Fitting a helical minibinder to an archaeal histidine phosphatase

A protein surface that mixes nonpolar side chains, charges and backbone polar groups poses a chemical problem: a partner must displace water from the greasy parts without stranding the polar ones. The site considered here, on an archaeal protein of the histidine phosphatase family, is such a surface, and the partner is a 65-residue helical minibinder. All structures and binding effects below are model predictions, and experiments might show something different.

Target sequence: MWHLRTMVTRLVVMRHAESSLDYPGLSDHDRPLSAKGQHDAPRMAQALSDRGWIPELILVSSSRRTIETLEGISPVIDEARIEIRSEIYHAGLSSLSKQLGDLLEDGTTMIIGHNPGSEVLINHLTGLWEVMPAAAVALIEKNGEEWCLIEVLRPEELS

Starting binder sequence: QEIEDFLNSYILAAKNAPEEGKEEYRKERLKEFEEAAKDIAEDPEEFEELLKRMEEAIKAIEAAQ

Modelled complex:
Amino acid sequence: MWHLRTMVTRLVVMRHAESSLDYPGLSDHDRPLSAKGQHDAPRMAQALSDRGWIPELILVSSSRRTIETLEGISPVIDEARIEIRSEIYHAGLSSLSKQLGDLLEDGTTMIIGHNPGSEVLINHLTGLWEVMPAAAVALIEKNGEEWCLIEVLRPEELS
Amino acid sequence: QEIEDFLNSYILAAKNAPEEGKEEYRKERLKEFEEAAKDIAEDPEEFEELLKRMEEAIKAIEAAQ
């Protein structure tokens, strides 16, 4: 008798939380989160935790705003392995698709990146175009060879 | 080919702008494109060419829709 265990690949695509434009002398790469962004990041992490979608691996862009987003979610998601990847900074589809090769095959991986790459990646995988405001999180599950969009969480829609 | 990937992402986003708030969505993407292009372009000539290409692409999308 054999047992076939279904592997479950879960992908969380997160756009960084709202960034600040109050520092015109800073480069784009070095822009920090706004106060709203700092408020939203932990709320989005709690929403993920409430759904049982806790990442075990996080691939994060090198920019300040994506790192600060990661810092905001870390009190809730405290056991994930973190990999900072400059290739995700303003990545388009080609660069983001290469990151898919590193997803946990049986587990939850989060990518923290930027728009429009986040929206483009979701569309490429699922065929759906979902608007991703700052701090938005898309929950995507691979079922066989198909990627299914399970939910998009947006800070304006949380209480 | 990272620069083409970057540009094409914005073009695709403009094409998929939501029916409601389409103009505002596209304007916001164009602002973001310009700011990001300042970091992505290797020199001022490439920056200007990227802006020109993006503006022409938006015009083409608007004319087709």
């Amino acid at each position: 008798m054999w047992h076939l265990r279904t592997m479950v690949t879960r992908l969380v695509v997160m756009r960084h939380a709202e960034s600040s434009l109050d520092y015109p002398g800073l480069s784009d790469h070095d822009r920090p989160l706004s106060a709203k962004g700092q408020h939203d990041a932990p709320r989005m992490a709690q929403a993920l935790s409430d759904r049982g979608w806790i990442p075990e691996l996080i691939l994060v862009s090198s920019s300040r705003r994506t790192i600060e987003t990661l810092e905001g979610i870390s009190p809730v998601i405290d056991e994930a392995r973190i990999e900072i990847r400059s290739e995700i900074y303003h990545a388009g589809l080609s660069s983001l698709s290469k990151q898919l090769g590193d997803l946990l095959e049986d587990g939850t991986t989060m990518i923290i990146g930027h728009n429009p790459g986040s929206e483009v990646l979701i569309n490429h995988l699922t065929g759906l175009w979902e608007v991703m405001p700052a701090a938005a999180v898309a929950l995507i599950e691979k079922n066989g060879e198909e990627w299914c969009l399970i939910e998009v969480l947006r800070p304006e829609e949380l209480s | 080919q990272e620069i083409e990937d970057f540009l094409n992402s914005y073009i695709l986003a403009a094409k998929n702008a939501p029916e409601e708030g389409k103009e505002e969505y596209r304007k916001e993407r164009l602002k973001e494109f310009e700011e990001a292009a300042k970091d992505i372009a290797e020199d001022p000539e490439e920056f200007e060419e990227l802006l020109k290409r993006m503006e022409e692409a938006i015009k083409a999308i608007e004319a087709a829709q």

The binder presents its first two helices to the target. Each mutant is made from the working design, the best sequence so far, and compared with it. Changes are always numbered on the binder.

One would expect A13V+Y25L+E35Y to bind more weakly than the starting design. V13 keeps alanine's contact with target P116 but loses target W129. L25 has no hydroxyl to bond to target E119 and also leaves target V131. New packing of Y35 against target D28 and R31 apparently does not compensate.

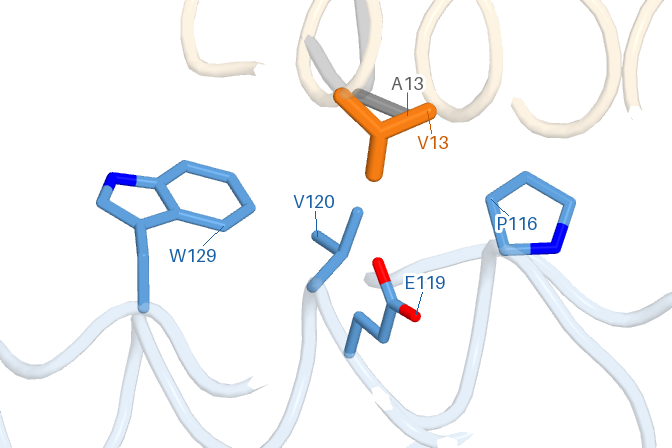
A13V beside target P116, E119, V120 and W129, with the old side chain in gray, the new in orange and target residues in blue. These views use one predicted model apiece and draw its polar contacts as dashes; only those that persist from model to model count as bonds in the text.

Computationally, P18F+D39P+I40V binds very unfavorably. F18 loses proline's contact with target V131, while V40, like isoleucine, only grazes target H90. P39 gives up hydrogen bonds to target Y89 and the backbone of target D28 and H29, and proline may also distort the second helix.

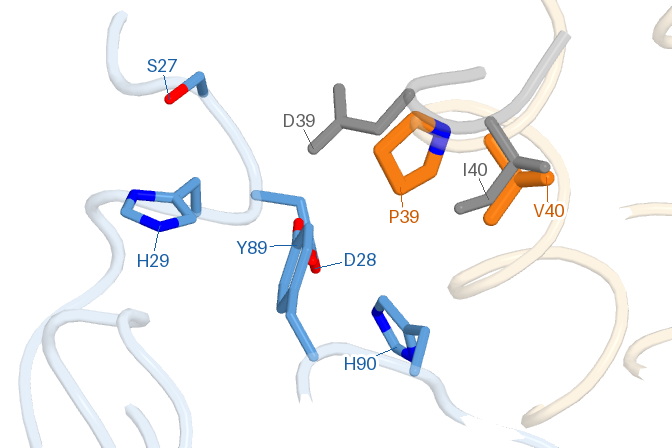
D39P and I40V with target S27, D28, H29, Y89 and H90.

Against the target, F6S+L12W+A13L makes for a much worse predicted binder, with no reliable docking arrangement. Serine removes the ring that lay on target H90, while the other changes add bulk where the binder met target P116, V120 and W129. Either lost packing or crowding could be responsible.

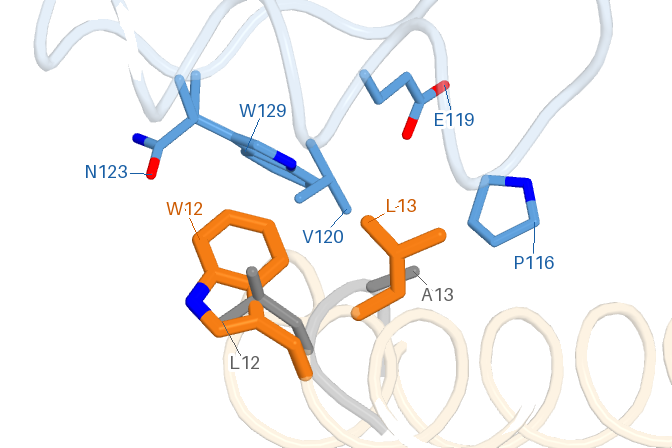
A13L and L12W with target P116, E119, V120, N123 and W129.

One would expect Y10M+A13M+E32D to bind far more weakly. M10 still meets target P116, and M13 extends to target N115 and E119, but the shorter D32 loses the salt bridge to target R15. Touching more of the surface does not guarantee a better prediction.

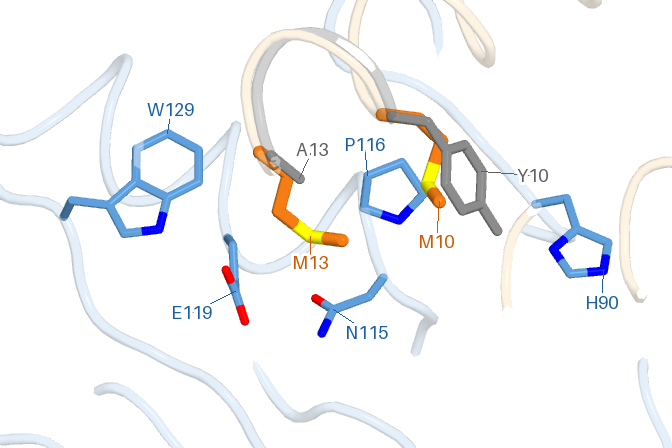
A13M and Y10M with target H90, N115, P116, E119 and W129.

In the model, A13V+Y25M+I40R compares very poorly with the working design, and its placement is uncertain. It again puts a branched side chain by target P116 and removes the hydroxyl that bonded to target E119. It also brings a positive charge near target H90.

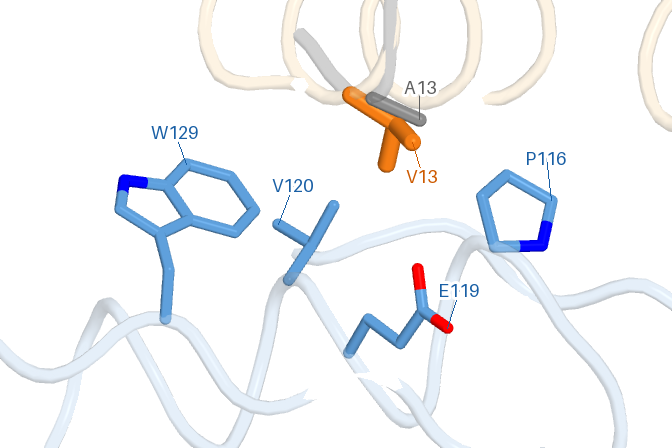
A13V with target P116, E119, V120 and W129.

E2K+F6W+D39G makes for a better predicted binder and becomes the working design. W6 offers target H90 a larger ring, and K2 brushes target S86 and Y89. G39 abandons aspartate's hydrogen bonds but also removes a negative charge from beside target D28. Relief of that repulsion may help, although the three changes cannot be credited separately.

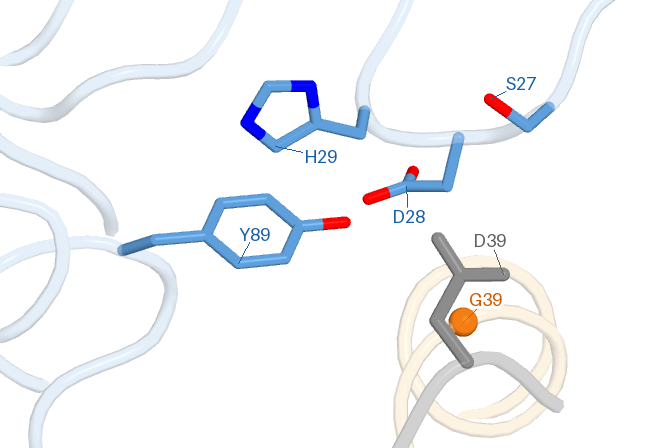
D39G with target S27, D28, H29 and Y89.

One would expect S9A+F33Y+E35D to bind more weakly than this new working design. A9 remains in light contact around target P116, Y33 finds no steady partner, and D35 skims target L21 and D28 as glutamate did. The contacts do not explain the decline.

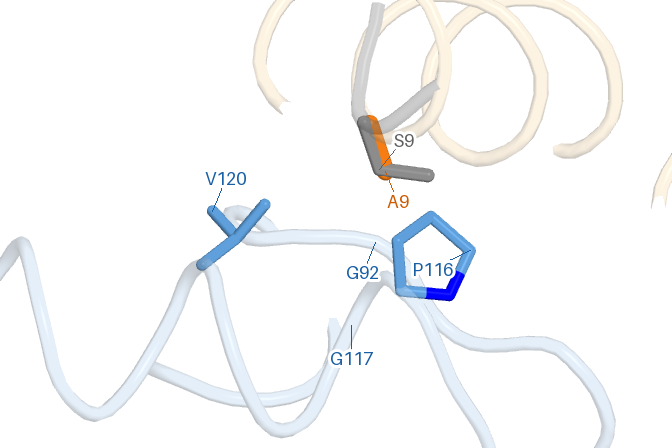
S9A with target G92, P116, G117 and V120.

Computationally, N16I+Y25I+A36S binds much less favorably. I16 adds target V120 and N123 to its contact with target W129, but I25 forfeits hydrogen bonds to target E119 and W129 and packing on target V131. S36 loosens from target H90, and binder A13 from target W129. These losses plausibly outweigh the new packing.

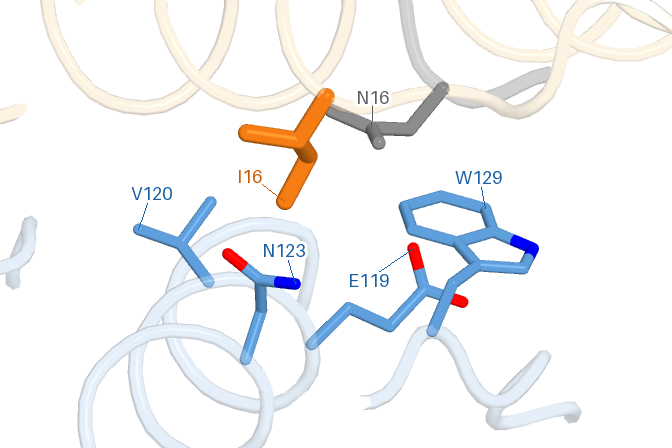
N16I with target E119, V120, N123 and W129.

D5K+Y10F+I40V makes for a far worse predicted binder that cannot be placed with confidence. F10 and V40 trim side chains lying on target P116 and H90, but D5K is the more drastic change. Aspartate hydrogen-bonds to the backbone of target L93, S94 and S95, where a helix begins. Carboxylates suit the free NH groups at a helix start, and lysine cannot accept their hydrogen bonds.

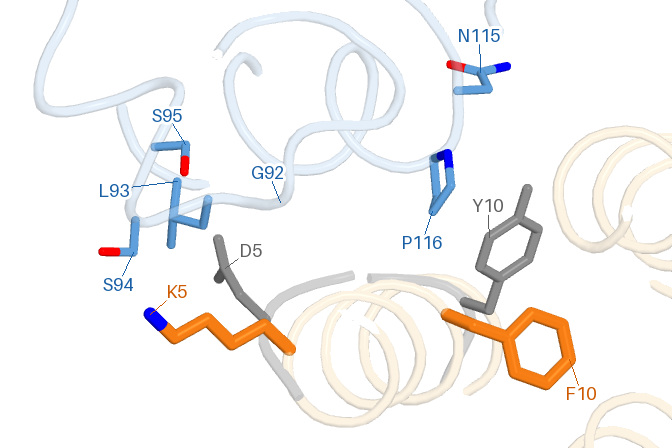
D5K and Y10F with target G92, L93, S94, S95, N115 and P116.

One would expect S9A+Y10V+F33Y to bind more tightly, and it becomes the working design. A9, V10 and Y33 all pack on target P116, although binder A13 leaves it. Binder R29 gains a salt bridge to target E119, and binder E35 settles on target L21. Since S9A and F33Y fared worse alongside E35D, context matters: the smaller V10 may make room for Y33, or keeping E35 may be important.

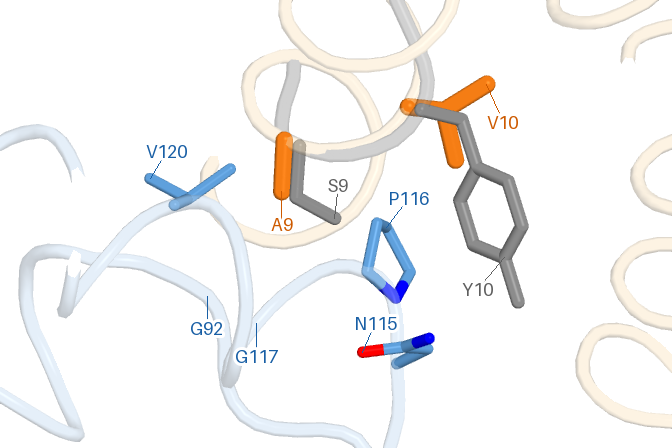
S9A and Y10V with target G92, N115, P116, G117 and V120.

Computationally, E49D+L51I+E55N binds favorably, and these changes are also carried forward. All lie in the third helix and make no steady target contact before or after. An effect on the binder's own fold is possible, but the contacts offer no explanation.

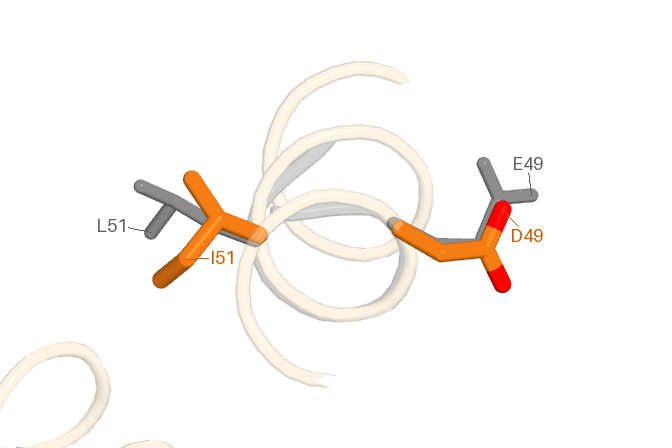
E49D and L51I, with no target residue close enough to be drawn.

W6Q+A13F+R29N makes for a much worse predicted binder, without a dependable binding position. Glutamine takes the ring off target H90, phenylalanine adds bulk beside target W129, and asparagine cannot form a salt bridge with target E119. Removing arginine's charge from near target R15 does not rescue the combination.

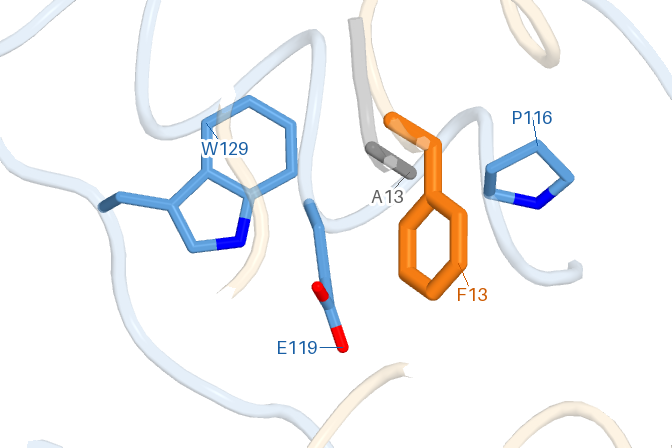
A13F with target P116, E119 and W129.

One would expect D5Y+K31I+I40Q to bind far more weakly. Y5 trades aspartate's hydrogen bonds for packing on target G92, L93, P116 and V120. The binder shifts, pulling its V10 off target P116 and its L12 off target V120. Position 31 stays out of contact and Q40 still meets target H90, so the lost aspartate is the likeliest cause.

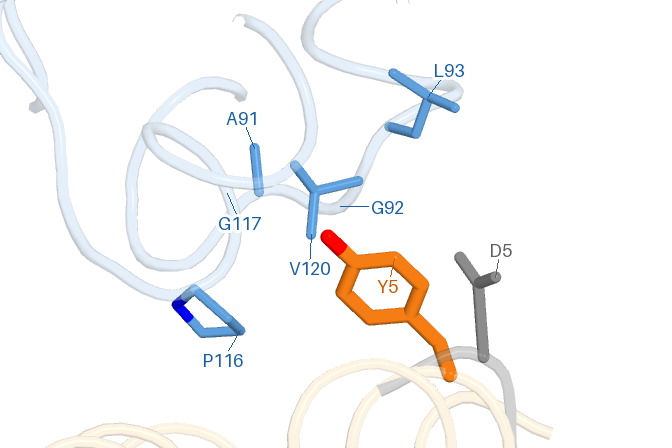
D5Y with target A91, G92, L93, P116, G117 and V120, the old binder superimposed on the new pose.

In the model, K2N+V10T+A13L binds very unfavorably and has no trustworthy orientation. It replaces the lysine that, in the working design, hydrogen-bonds to the backbone of target Y89. It also puts a hydroxyl where valine met target P116 and enlarges the side chain facing target W129. Any of these could contribute.

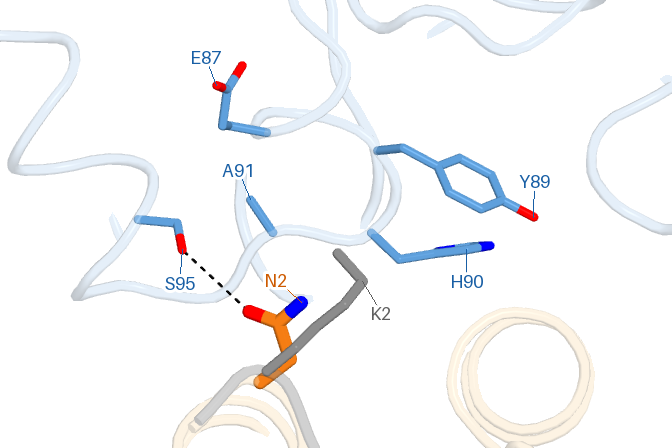
K2N with target E87, Y89, H90, A91 and S95.

K2M+A9Q+K31G makes for a far worse predicted binder. M2 loses the bond to target Y89, and G31, though out of contact, may weaken its helix. Q9 reaches target G92, L93 and V120 and bonds to the L93 backbone, while binder D5 loses its bonds to the backbone of target G92 and S95. Glutamine seems to intrude on the aspartate's site.

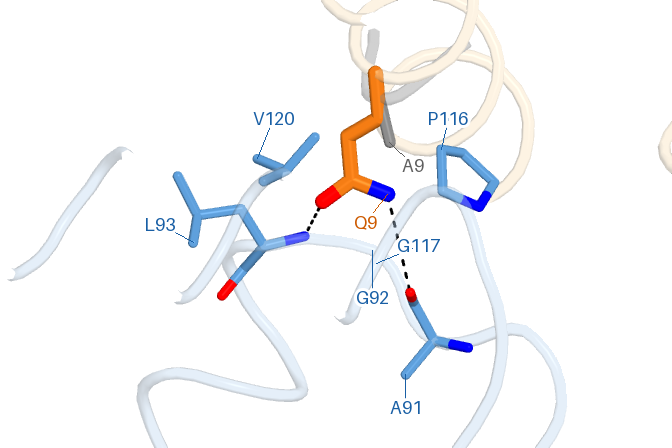
A9Q with target A91, G92, L93, P116, G117 and V120.

One would expect V10P+N16M+E35I to bind much more weakly, and no convincing complex emerges. The replaced residues rested on target P116, W129 and L21, respectively. Proline lacks a backbone NH and probably disrupts the first helix, so little can be concluded about its companions.

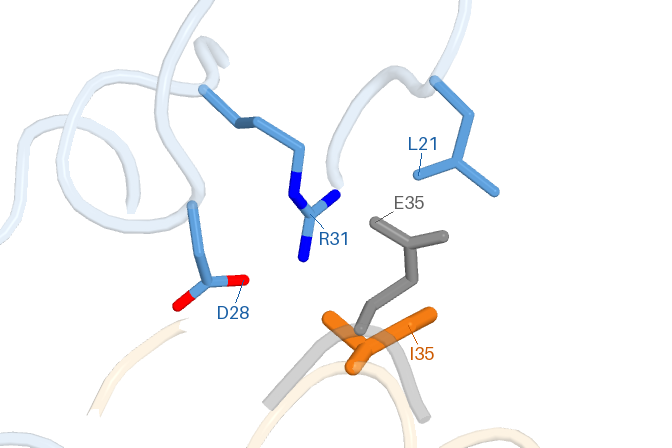
E35I with target L21, D28 and R31.

Computationally, A13S+Y25F+E32L binds unfavorably. S13 and F25 preserve contacts with target W129 and V131, respectively, though binder P18 slips off the latter. L32 exchanges the salt bridge to target R15 for packing on target N115, probably a poor trade in such polar surroundings.

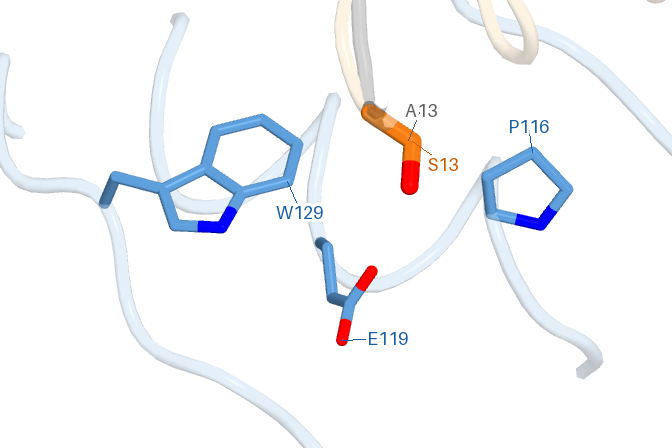
A13S with target P116, E119 and W129.

K2E+E32M+A36I makes for a worse predicted binder. E2 loses the bond to target Y89, and M32 the salt bridge to target R15. M32 and I36 both reach target P116, but the binder shifts and its D5 loses bonds to the backbone of target G92 and L93. The added bulk may lever it out of place.

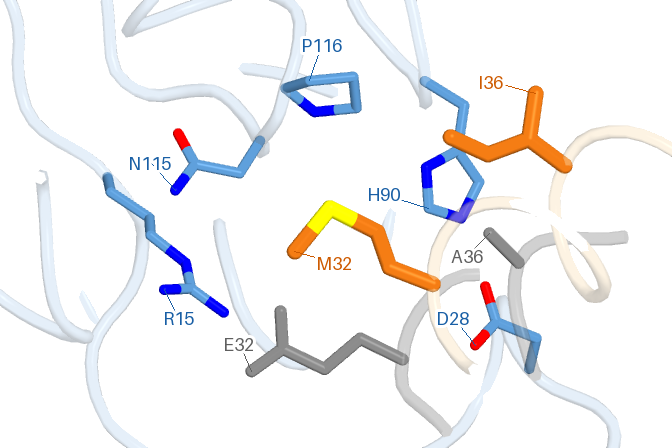
A36I and E32M with target R15, D28, H90, N115 and P116.

One would expect L12I+R29Y+A36K to bind far more weakly. I12 keeps target V120 but loses target W129. Y29 swaps the salt bridge to target E119 for a hydrogen bond, and K36 extends to target H114 and N115. Y29 also moves onto target P116 while binder A9 and Y33 leave it, suggesting that the newcomers disturb a fitted cluster.

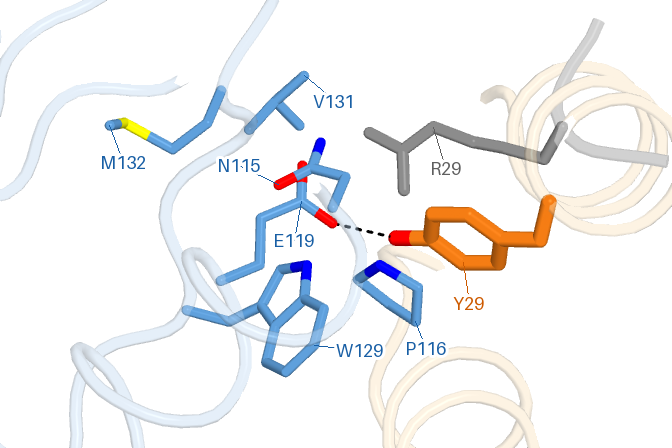
R29Y with target N115, P116, E119, W129, V131 and M132.

The best design overall therefore combines E2K+F6W+D39G, S9A+Y10V+F33Y and E49D+L51I+E55N. It is predicted to bind far better than the start, with a confidently modelled interface.

Final binder sequence: QKIEDWLNAVILAAKNAPEEGKEEYRKERLKEYEEAAKGIAEDPEEFEDLIKRMNEAIKAIEAAQ

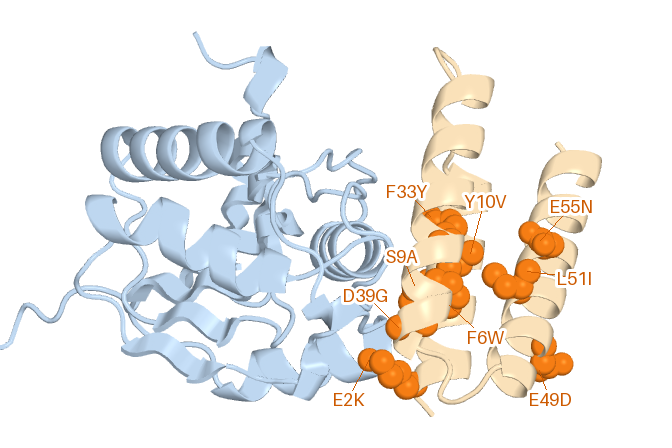
The final complex, with the target in pale blue, the binder in pale orange and side chains that differ from the start as orange spheres.

For this target, the predictions favor an aspartate at binder position 5, bonded to the backbone from target G92 to S95, beside a closely fitted nonpolar surface. Binder W6, A36 and I40 cover target H90, while compact A9 and V10 join aromatic Y33 on target P116. Binder L12, A13 and N16 line target W129, and binder P18 and Y25 cover target V131. Around these contacts, the favored design keeps K2 for the backbone of target Y89, R29 for target E119 and E32 for target R15, and has no acid at position 39 beside target D28.

The predictions argue against replacing binder D5, A13, Y25 or E32, adding bulk at positions 9 or 36, or putting proline within the interface helices. Because every mutant carries several changes, these preferences remain inferences, but together they favor preserving the polar anchors and snug packing over reaching for additional contacts.